# Mutating a minibinder against a bacterial DUF4304 domain-containing protein

Target sequence: MNIERKQMESELKEYCISFLRERGFKGSFPNLYKETKGFVCLINFQFFSSGGSFCINLSYAEPNRNNVYYKKETEAKKLKASQTRKRVRLGSENLEGDNWFSFGKTSYGEFRGNPTSPSELIEIINNLITNQAELWWVTKNEKTKS

Starting binder, 67 residues: MEELEEELRKELIKLDTKNGEAIRAILRKLRENGIDARRFLRHVSAEISEKDEERVLIYIEAEARRQ

This is the structural model for those sequences.
Amino acid sequence: MNIERKQMESELKEYCISFLRERGFKGSFPNLYKETKGFVCLINFQFFSSGGSFCINLSYAEPNRNNVYYKKETEAKKLKASQTRKRVRLGSENLEGDNWFSFGKTSYGEFRGNPTSPSELIEIINNLITNQAELWWVTKNEKTKS
Amino acid sequence: MEELEEELRKELIKLDTKNGEAIRAILRKLRENGIDARRFLRHVSAEISEKDEERVLIYIEAEARRQ
């Protein structure tokens, strides 16, 4: 793992994960969850294997049901958001598209987006968690209660 | 169009992503039919591993550079 990725992960752990924990999330980087009555919020950080970028996957599940994702039955709080059919990507338009946060170059010398400093990415991400992810989870929670 | 897209999704799910020729064949079919490759990959990504998704994404981005 290169220095840029280690620095980006360190910033996420220190400033984004703590932000999520203040909002009731549990678990450990890169997979966190928040249990509420009858509903589990899921968030996952997925780093591009060639470096330079990551995406943040959001999903949800019901806590009292075993779920089958990617050939494997898994408890709701142990699900990886990236491996769910419901997953969406933080920062995508209307949570329907794709979005990757760029902090550097790939191992093949290209940028997958416009690189942004880790501190600026943290600010953007924490804002999106508040103004996009939390609202989306509220909406999905309301629909599961019919 | 949805029927073709679904057939290509099933093909990709079963594919060994080390087979770059097969990936390129799927991408060619998407392009020939006006199907956005990034949107297509997003819809299948939950049914393949993260590594497989990323390998396909590398081919998508390489094709975009050739155009």
């Amino acid at each position: 793992m290169n220095i840029e990725r280690k620095q980006m992960e360190s910033e996420l752990k220190e400033y984004c994960i703590s932000f999520l924990r203040e909002r009731g999330f549990k678990g450990s980087f890169p997979n966190l969850y928040k249990e509420t009555k009858g509903f589990v919020c899921l968030i996952n950080f997925q780093f591009f294997s060639s470096g330079g970028s990551f995406c943040i996957n959001l999903s949800y599940a019901e806590p009292n049901r075993n779920n089958v994702y990617y050939k494997k039955e898994t408890e709701a709080k142990k699900l990886k958001a990236s491996q769910t059919r419901k997953r969406v990507r933080l920062g995508s338009e209307n949570l329907e598209g794709d979005n990757w946060f760029s902090f550097g170059k790939t191992s093949y010398g290209e940028f997958r987006g416009n690189p942004t400093s880790p501190s600026e990415l943290i600010e953007i991400i924490n804002n999106l968690i508040t103004n996009q992810a939390e609202l989306w989870w509220v909406t999905k929670n309301e629909k599961t209660k019919s | 169009m949805e029927e073709l897209e679904e057939e290509l999704r099933k093909e990709l799910i079963k594919l060994d992503t080390k087979n770059g020729e097969a990936i390129r064949a799927i991408l060619r079919k998407l392009r020939e039919n006006g199907i956005d490759a990034r949107r297509f990959l997003r819809h299948v990504s939950a049914e393949i591993s993260e590594k497989d998704e990323e390998r396909v994404l590398i081919y998508i981005e390489a094709e975009a550079r050739r155009q």

The site consisted mostly of target loops, with a little strand. Binder helix 3 lay against target Thr84, Arg85 and Arg87, while helix 4 reached Gln46, the aromatic residues Phe48 and Trp100, and the charged Arg89, Glu110 and Arg112. All structures and binding outcomes here were computed, not measured. Each mutant was built on and compared with the reference, the best design up to that point.

## 1. p.Lys10Glu and p.Arg42Tyr

Binder Lys10, in helix 1, had no stable target contact; Arg42, in helix 3, rested against target Arg87. With both mutations introduced, predicted affinity rose sharply, and this mutant became the reference.

Glu10 also made no lasting contact. Tyr42 formed a backbone hydrogen bond with target Arg87 and packed against Arg87, Arg89, Glu96, Gly97 and Asp98. Binder Ile58 gained target Tyr108, while Ala46 loosened from Thr84 and Arg85, and Glu53 lost its Arg87 salt bridge. A neutral ring plausibly suited the arginine-rich patch better than another positive charge, though the mutations were not separated.

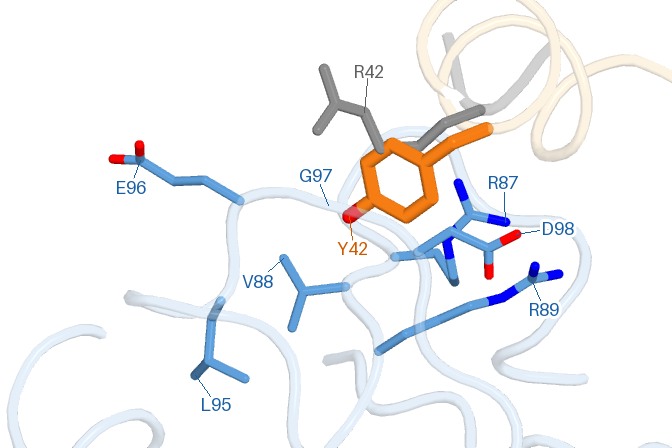
p.Arg42Tyr near target Arg87, Arg89 and Glu96 to Asp98, with the old side chain gray, the new one orange and target residues blue. Only one of the repeated predictions is pictured each time, with dashes for its possible hydrogen bonds; the text counts only contacts that most of the models share.

## 2. p.Ile58Met

Binder Ile58, in helix 4, packed against target Phe48 and Tyr108. Our calculations indicated that methionine disfavored complex formation. Met58 kept both partners, so the contacts did not explain the drop; a flexible chain may have cost more to immobilize than branched isoleucine.

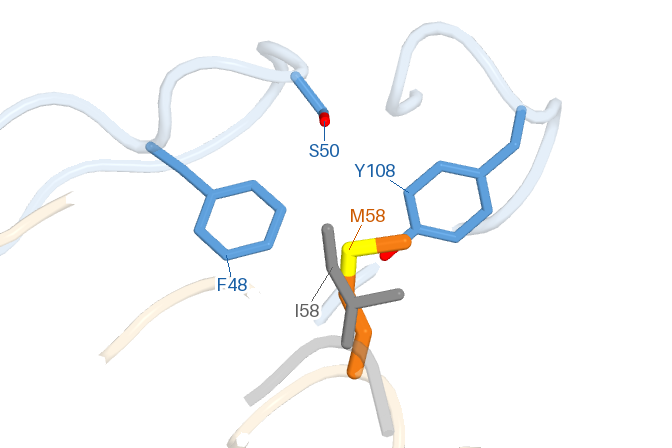
p.Ile58Met beside target Phe48 and Tyr108.

## 3. p.Glu61Lys

Binder Glu61, in helix 4, formed a salt bridge with target Arg112. The bottom line was poorer predicted binding. Lys61 hydrogen-bonded to the target Ser107 backbone and lay against Tyr108 and Phe111. These contacts apparently could not replace the Arg112 pairing, and the bridge from binder Arg38 to target Asp98 also disappeared.

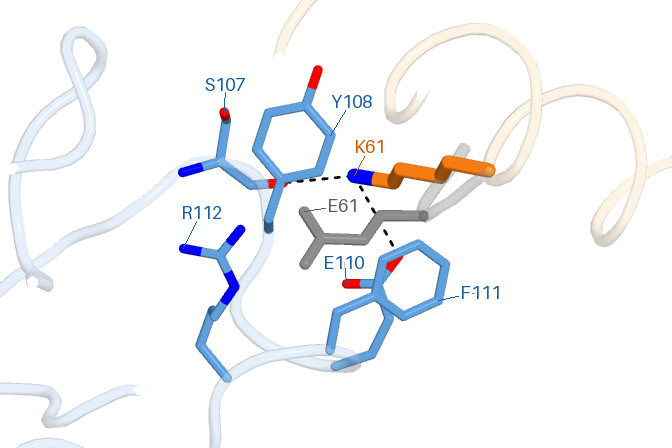
p.Glu61Lys among target Ser107, Tyr108, Phe111 and Arg112.

## 4. p.His43Ile

Binder His43, in helix 3, only grazed target Arg87. The model suggested that isoleucine left affinity higher than before, and the mutation joined the reference. Ile43 grazed Arg87 too, so the gain had no evident explanation at the interface.

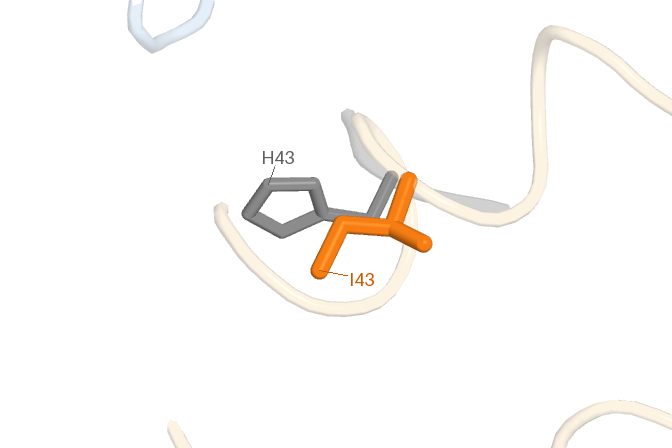
p.His43Ile, with no target residue near enough to draw.

## 5. p.Ala46Thr and p.Lys51Ile

Binder Ala46, in helix 3, lightly brushed target Ser82 to Arg85 and Arg87; Lys51, in helix 4, had no regular partner. Computationally, the double mutant bound far less favorably than the reference. It could not be placed reliably on the target. Threonine may have crowded the loop, or two β-branched residues may have strained the helices.

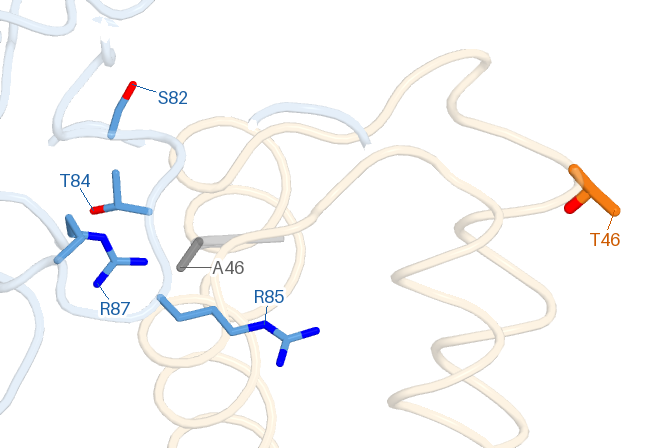
p.Ala46Thr, overlaid on the reference pose, near target Ser82, Thr84, Arg85 and Arg87.

## 6. p.Glu61Thr

In the reference, binder Glu61 paired with target Arg112 and lay against Tyr108 and Phe111. Threonine gave a large predicted affinity loss.

Thr61 scarcely reached target Glu110. Binder Leu57 and Ile58 lost target Trp100 and Phe48, respectively, and Arg38 lost Asp98, though Glu54 gained hydrogen bonds to Ser50. As with lysine, removing the carboxylate seemed to release an anchor, here disturbing the neighboring hydrophobic packing as well.

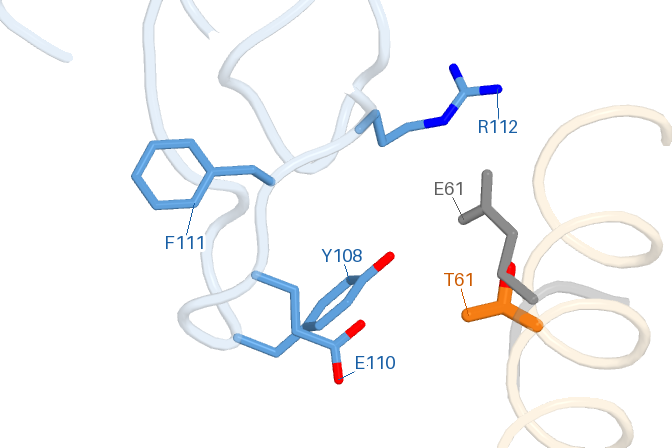
p.Glu61Thr near target Tyr108, Glu110, Phe111 and Arg112.

## 7. p.Glu47Asp and p.Ala62Ser

Binder Glu47, in helix 3, formed a salt bridge with target Arg85, and Ala62, in helix 4, touched Tyr108. With these mutations introduced, computed affinity fell.

Asp47 kept the bridge, but the backbone hydrogen bond between binder Ile48 and target Gln83 vanished, and Ser62 lost Tyr108. The shorter acid may have tugged the adjacent loop, or serine may have suited the ring poorly.

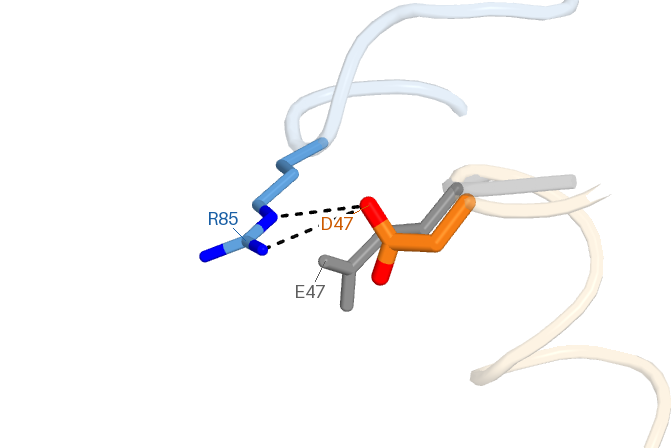
p.Glu47Asp beside target Arg85.

## 8. p.Glu50Met

Binder Glu50, in helix 4, lay against target Gln46 and hydrogen-bonded to Ser82. Our calculations indicated that methionine was roughly neutral toward complex formation, and the reference stood. Met50 retained Gln46 but lost the hydrogen bond, suggesting that this bond contributed little or that packing compensated.

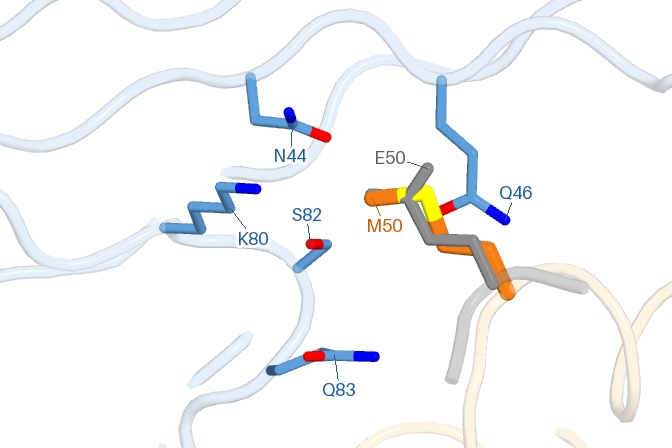
p.Glu50Met near target Gln46, Lys80 and Ser82.

## 9. p.Ile48Gln

Binder Ile48, in the loop between helices 3 and 4, made a backbone hydrogen bond with target Gln83. The bottom line was much poorer predicted binding, and no dependable pose emerged. Glutamine could in principle make the same bond, so isoleucine's hydrophobic side chain may have been holding the loop in shape.

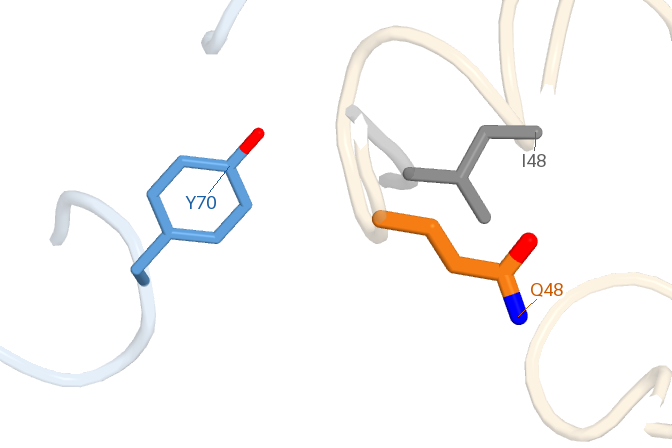
p.Ile48Gln with target Tyr70.

## 10. p.Tyr42Arg and p.Ile43Asp

Binder Tyr42 covered target Arg87, Arg89 and Glu96 to Asp98, while Ile43 only skimmed Arg87. The model suggested that this pair left affinity far lower than before. The binder's placement became uncertain. Losing the ring probably mattered, but the starting design had docked with Arg42, so aspartate, a poor helix former, may have contributed.

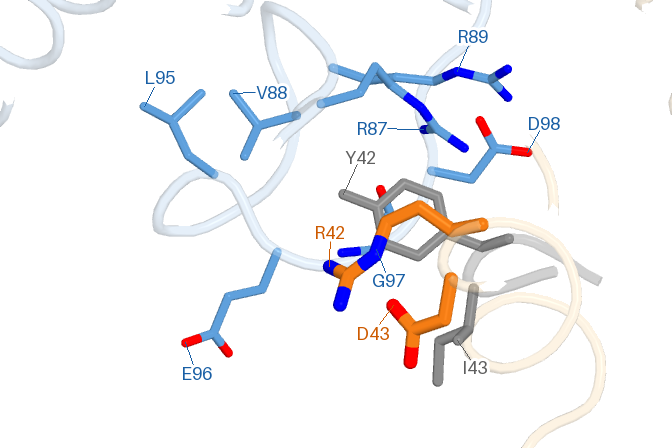
p.Tyr42Arg and p.Ile43Asp near target Arg87, Arg89 and Glu96 to Asp98.

## 11. p.Arg39Asp and p.Glu61Lys

Binder Arg39, in helix 3, hydrogen-bonded to the target Glu96 backbone, and Glu61 paired with Arg112. Computationally, this mutant bound much less favorably than the reference.

The pose shifted. Asp39 had no stable partner, and Lys61 bridged to target Glu110 instead. Binder Arg38 lost target Asp98, Tyr42 lost Glu96, and Leu57 lost Trp100. Lys61 had already been unfavorable alone, and an acid facing the acidic loop plausibly compounded that.

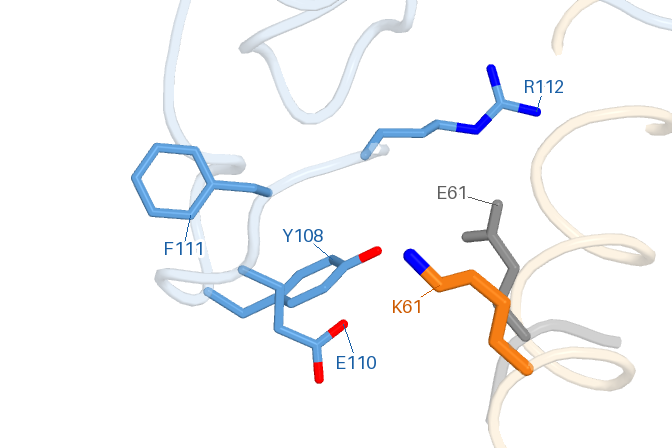
p.Glu61Lys near target Glu110 and Arg112.

## 12. p.Ile26Phe

Binder Ile26, in helix 2, had no persistent target contact. Phenylalanine gave a predicted affinity gain and was carried forward.

Phe26 also stayed off the target. Elsewhere, binder Glu50 gained a salt bridge with target Lys80 and Glu61 packed against Arg112, although Arg38 also approached that like charge. The effect was presumably indirect, perhaps through altered packing of the binder's helices.

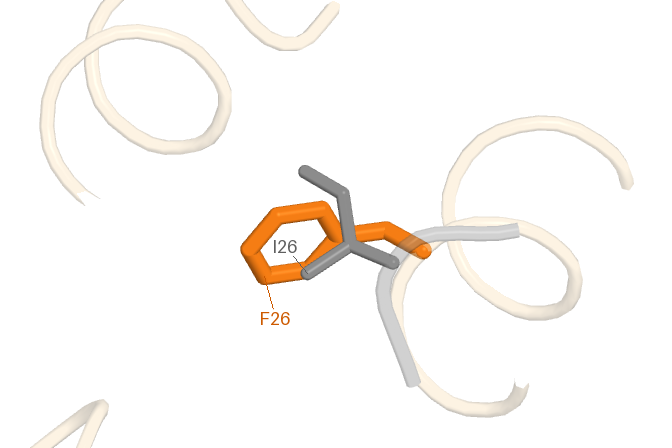
p.Ile26Phe, with no target residue within drawing range.

## 13. p.Arg39Ile

Binder Arg39 reached the backbone of target Glu96. With isoleucine introduced, predicted affinity fell steeply, and the model found no convincing pose. Like aspartate, isoleucine lacked a long hydrogen-bond donor and a positive charge, which suggested that this acidic loop needed one or both.

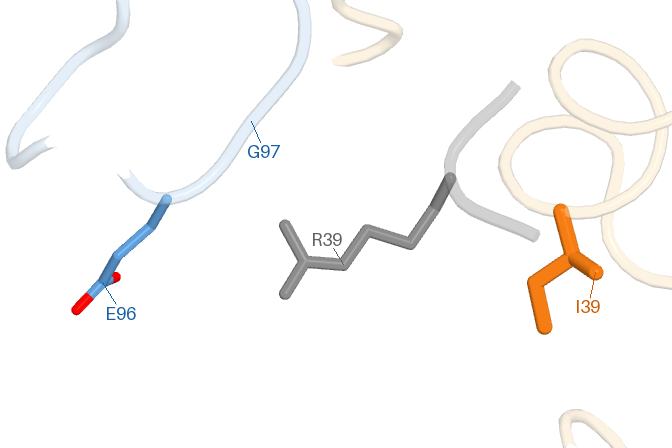
p.Arg39Ile, overlaid on the reference pose, beside target Glu96 and Gly97.

## 14. p.Arg38Asn

Binder Arg38, in helix 3, bridged to target Asp98 but sat near the positive Arg112. Our calculations indicated that asparagine was about neutral toward complex formation, so the reference was retained. Asn38 made no sustained contact. Losing an attraction and a repulsion together may have canceled out.

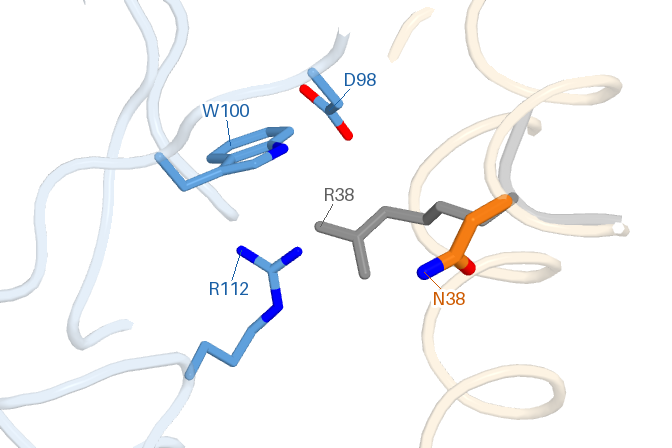
p.Arg38Asn near target Asp98, Trp100 and Arg112.

## 15. p.Tyr42Gln

Binder Tyr42 lay across target Arg87, Arg89 and Glu96 to Asp98. The bottom line for glutamine was far poorer predicted binding.

Gln42 preserved the backbone hydrogen bond to Arg87 and still touched Gly97 and Asp98, but no longer packed against the arginines or Glu96. This single mutation pointed to the tyrosine side chain itself, probably because its broad ring could lie against the arginines.

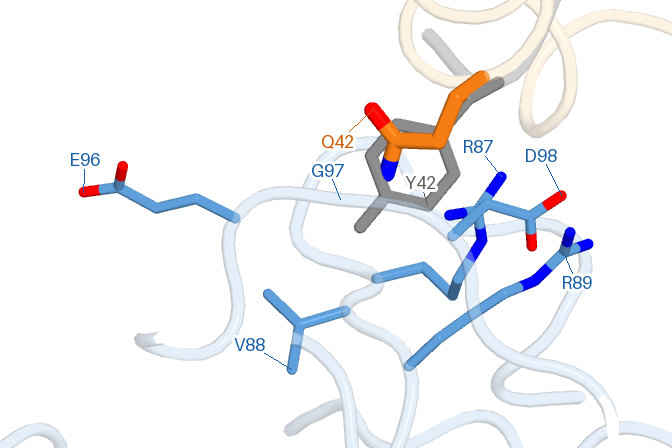
p.Tyr42Gln among target Arg87, Arg89 and Glu96 to Asp98.

## 16. p.Tyr42Phe and p.Ala46Asp

Binder Tyr42 spanned target Arg87, Arg89 and the acidic loop, while Ala46 sat lightly against the loop around Thr84. The model suggested that these mutations left affinity lower than before.

Phe42 kept the ring's contacts except Glu96. Asp46 pressed against target Thr84 and Arg85, and binder Ile48 lost its hydrogen bond to Gln83. Either the missing hydroxyl or crowding at position 46 could have been responsible.

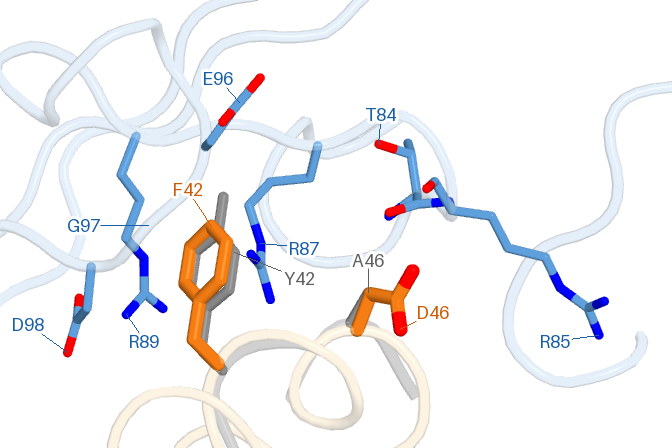
p.Tyr42Phe and p.Ala46Asp near target Thr84, Arg85, Arg87, Arg89 and Glu96.

## The final design and what the target wanted

The best design was mutant 12, carrying p.Lys10Glu, p.Ile26Phe, p.Arg42Tyr and p.His43Ile. Its interface was modeled with confidence, and it was predicted to bind far better than the starting binder.

Final sequence: MEELEEELREELIKLDTKNGEAIRAFLRKLRENGIDARRFLYIVSAEISEKDEERVLIYIEAEARRQ

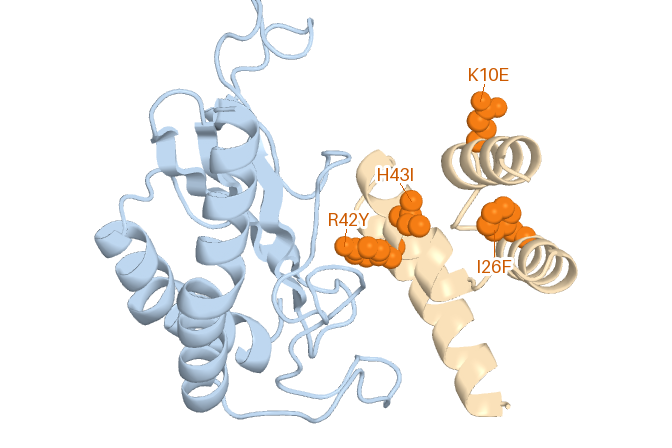
The final complex, with the target pale blue, the binder pale orange and side chains differing from the start as orange spheres.

The predictions favored tyrosine at binder position 42, against target Arg87, Arg89 and the Glu96 to Asp98 loop, with Arg39 reaching the Glu96 backbone. On helix 4 they favored Glu61 opposite target Arg112 and branched, hydrophobic Ile58 against Phe48 and Tyr108. Isoleucine was preferred at binder loop position 48, and Phe26 and Ile43 helped with little or no direct contact.

Binder Ser45, Glu53, Glu54, Leu57 and Arg65 also contacted the target but were never varied. Positions 38 and 50 tolerated the replacements tried. Ala46, Glu47, Lys51 and Ala62 were changed only in unfavorable pairs, so the case for keeping each remained tentative.

The predictions argued against removing the ring at binder position 42, replacing the acid at 61, putting a short or acidic residue at 39, or making 48 polar. Overall, they favored complementary charges around well-fitted aromatic and aliphatic packing.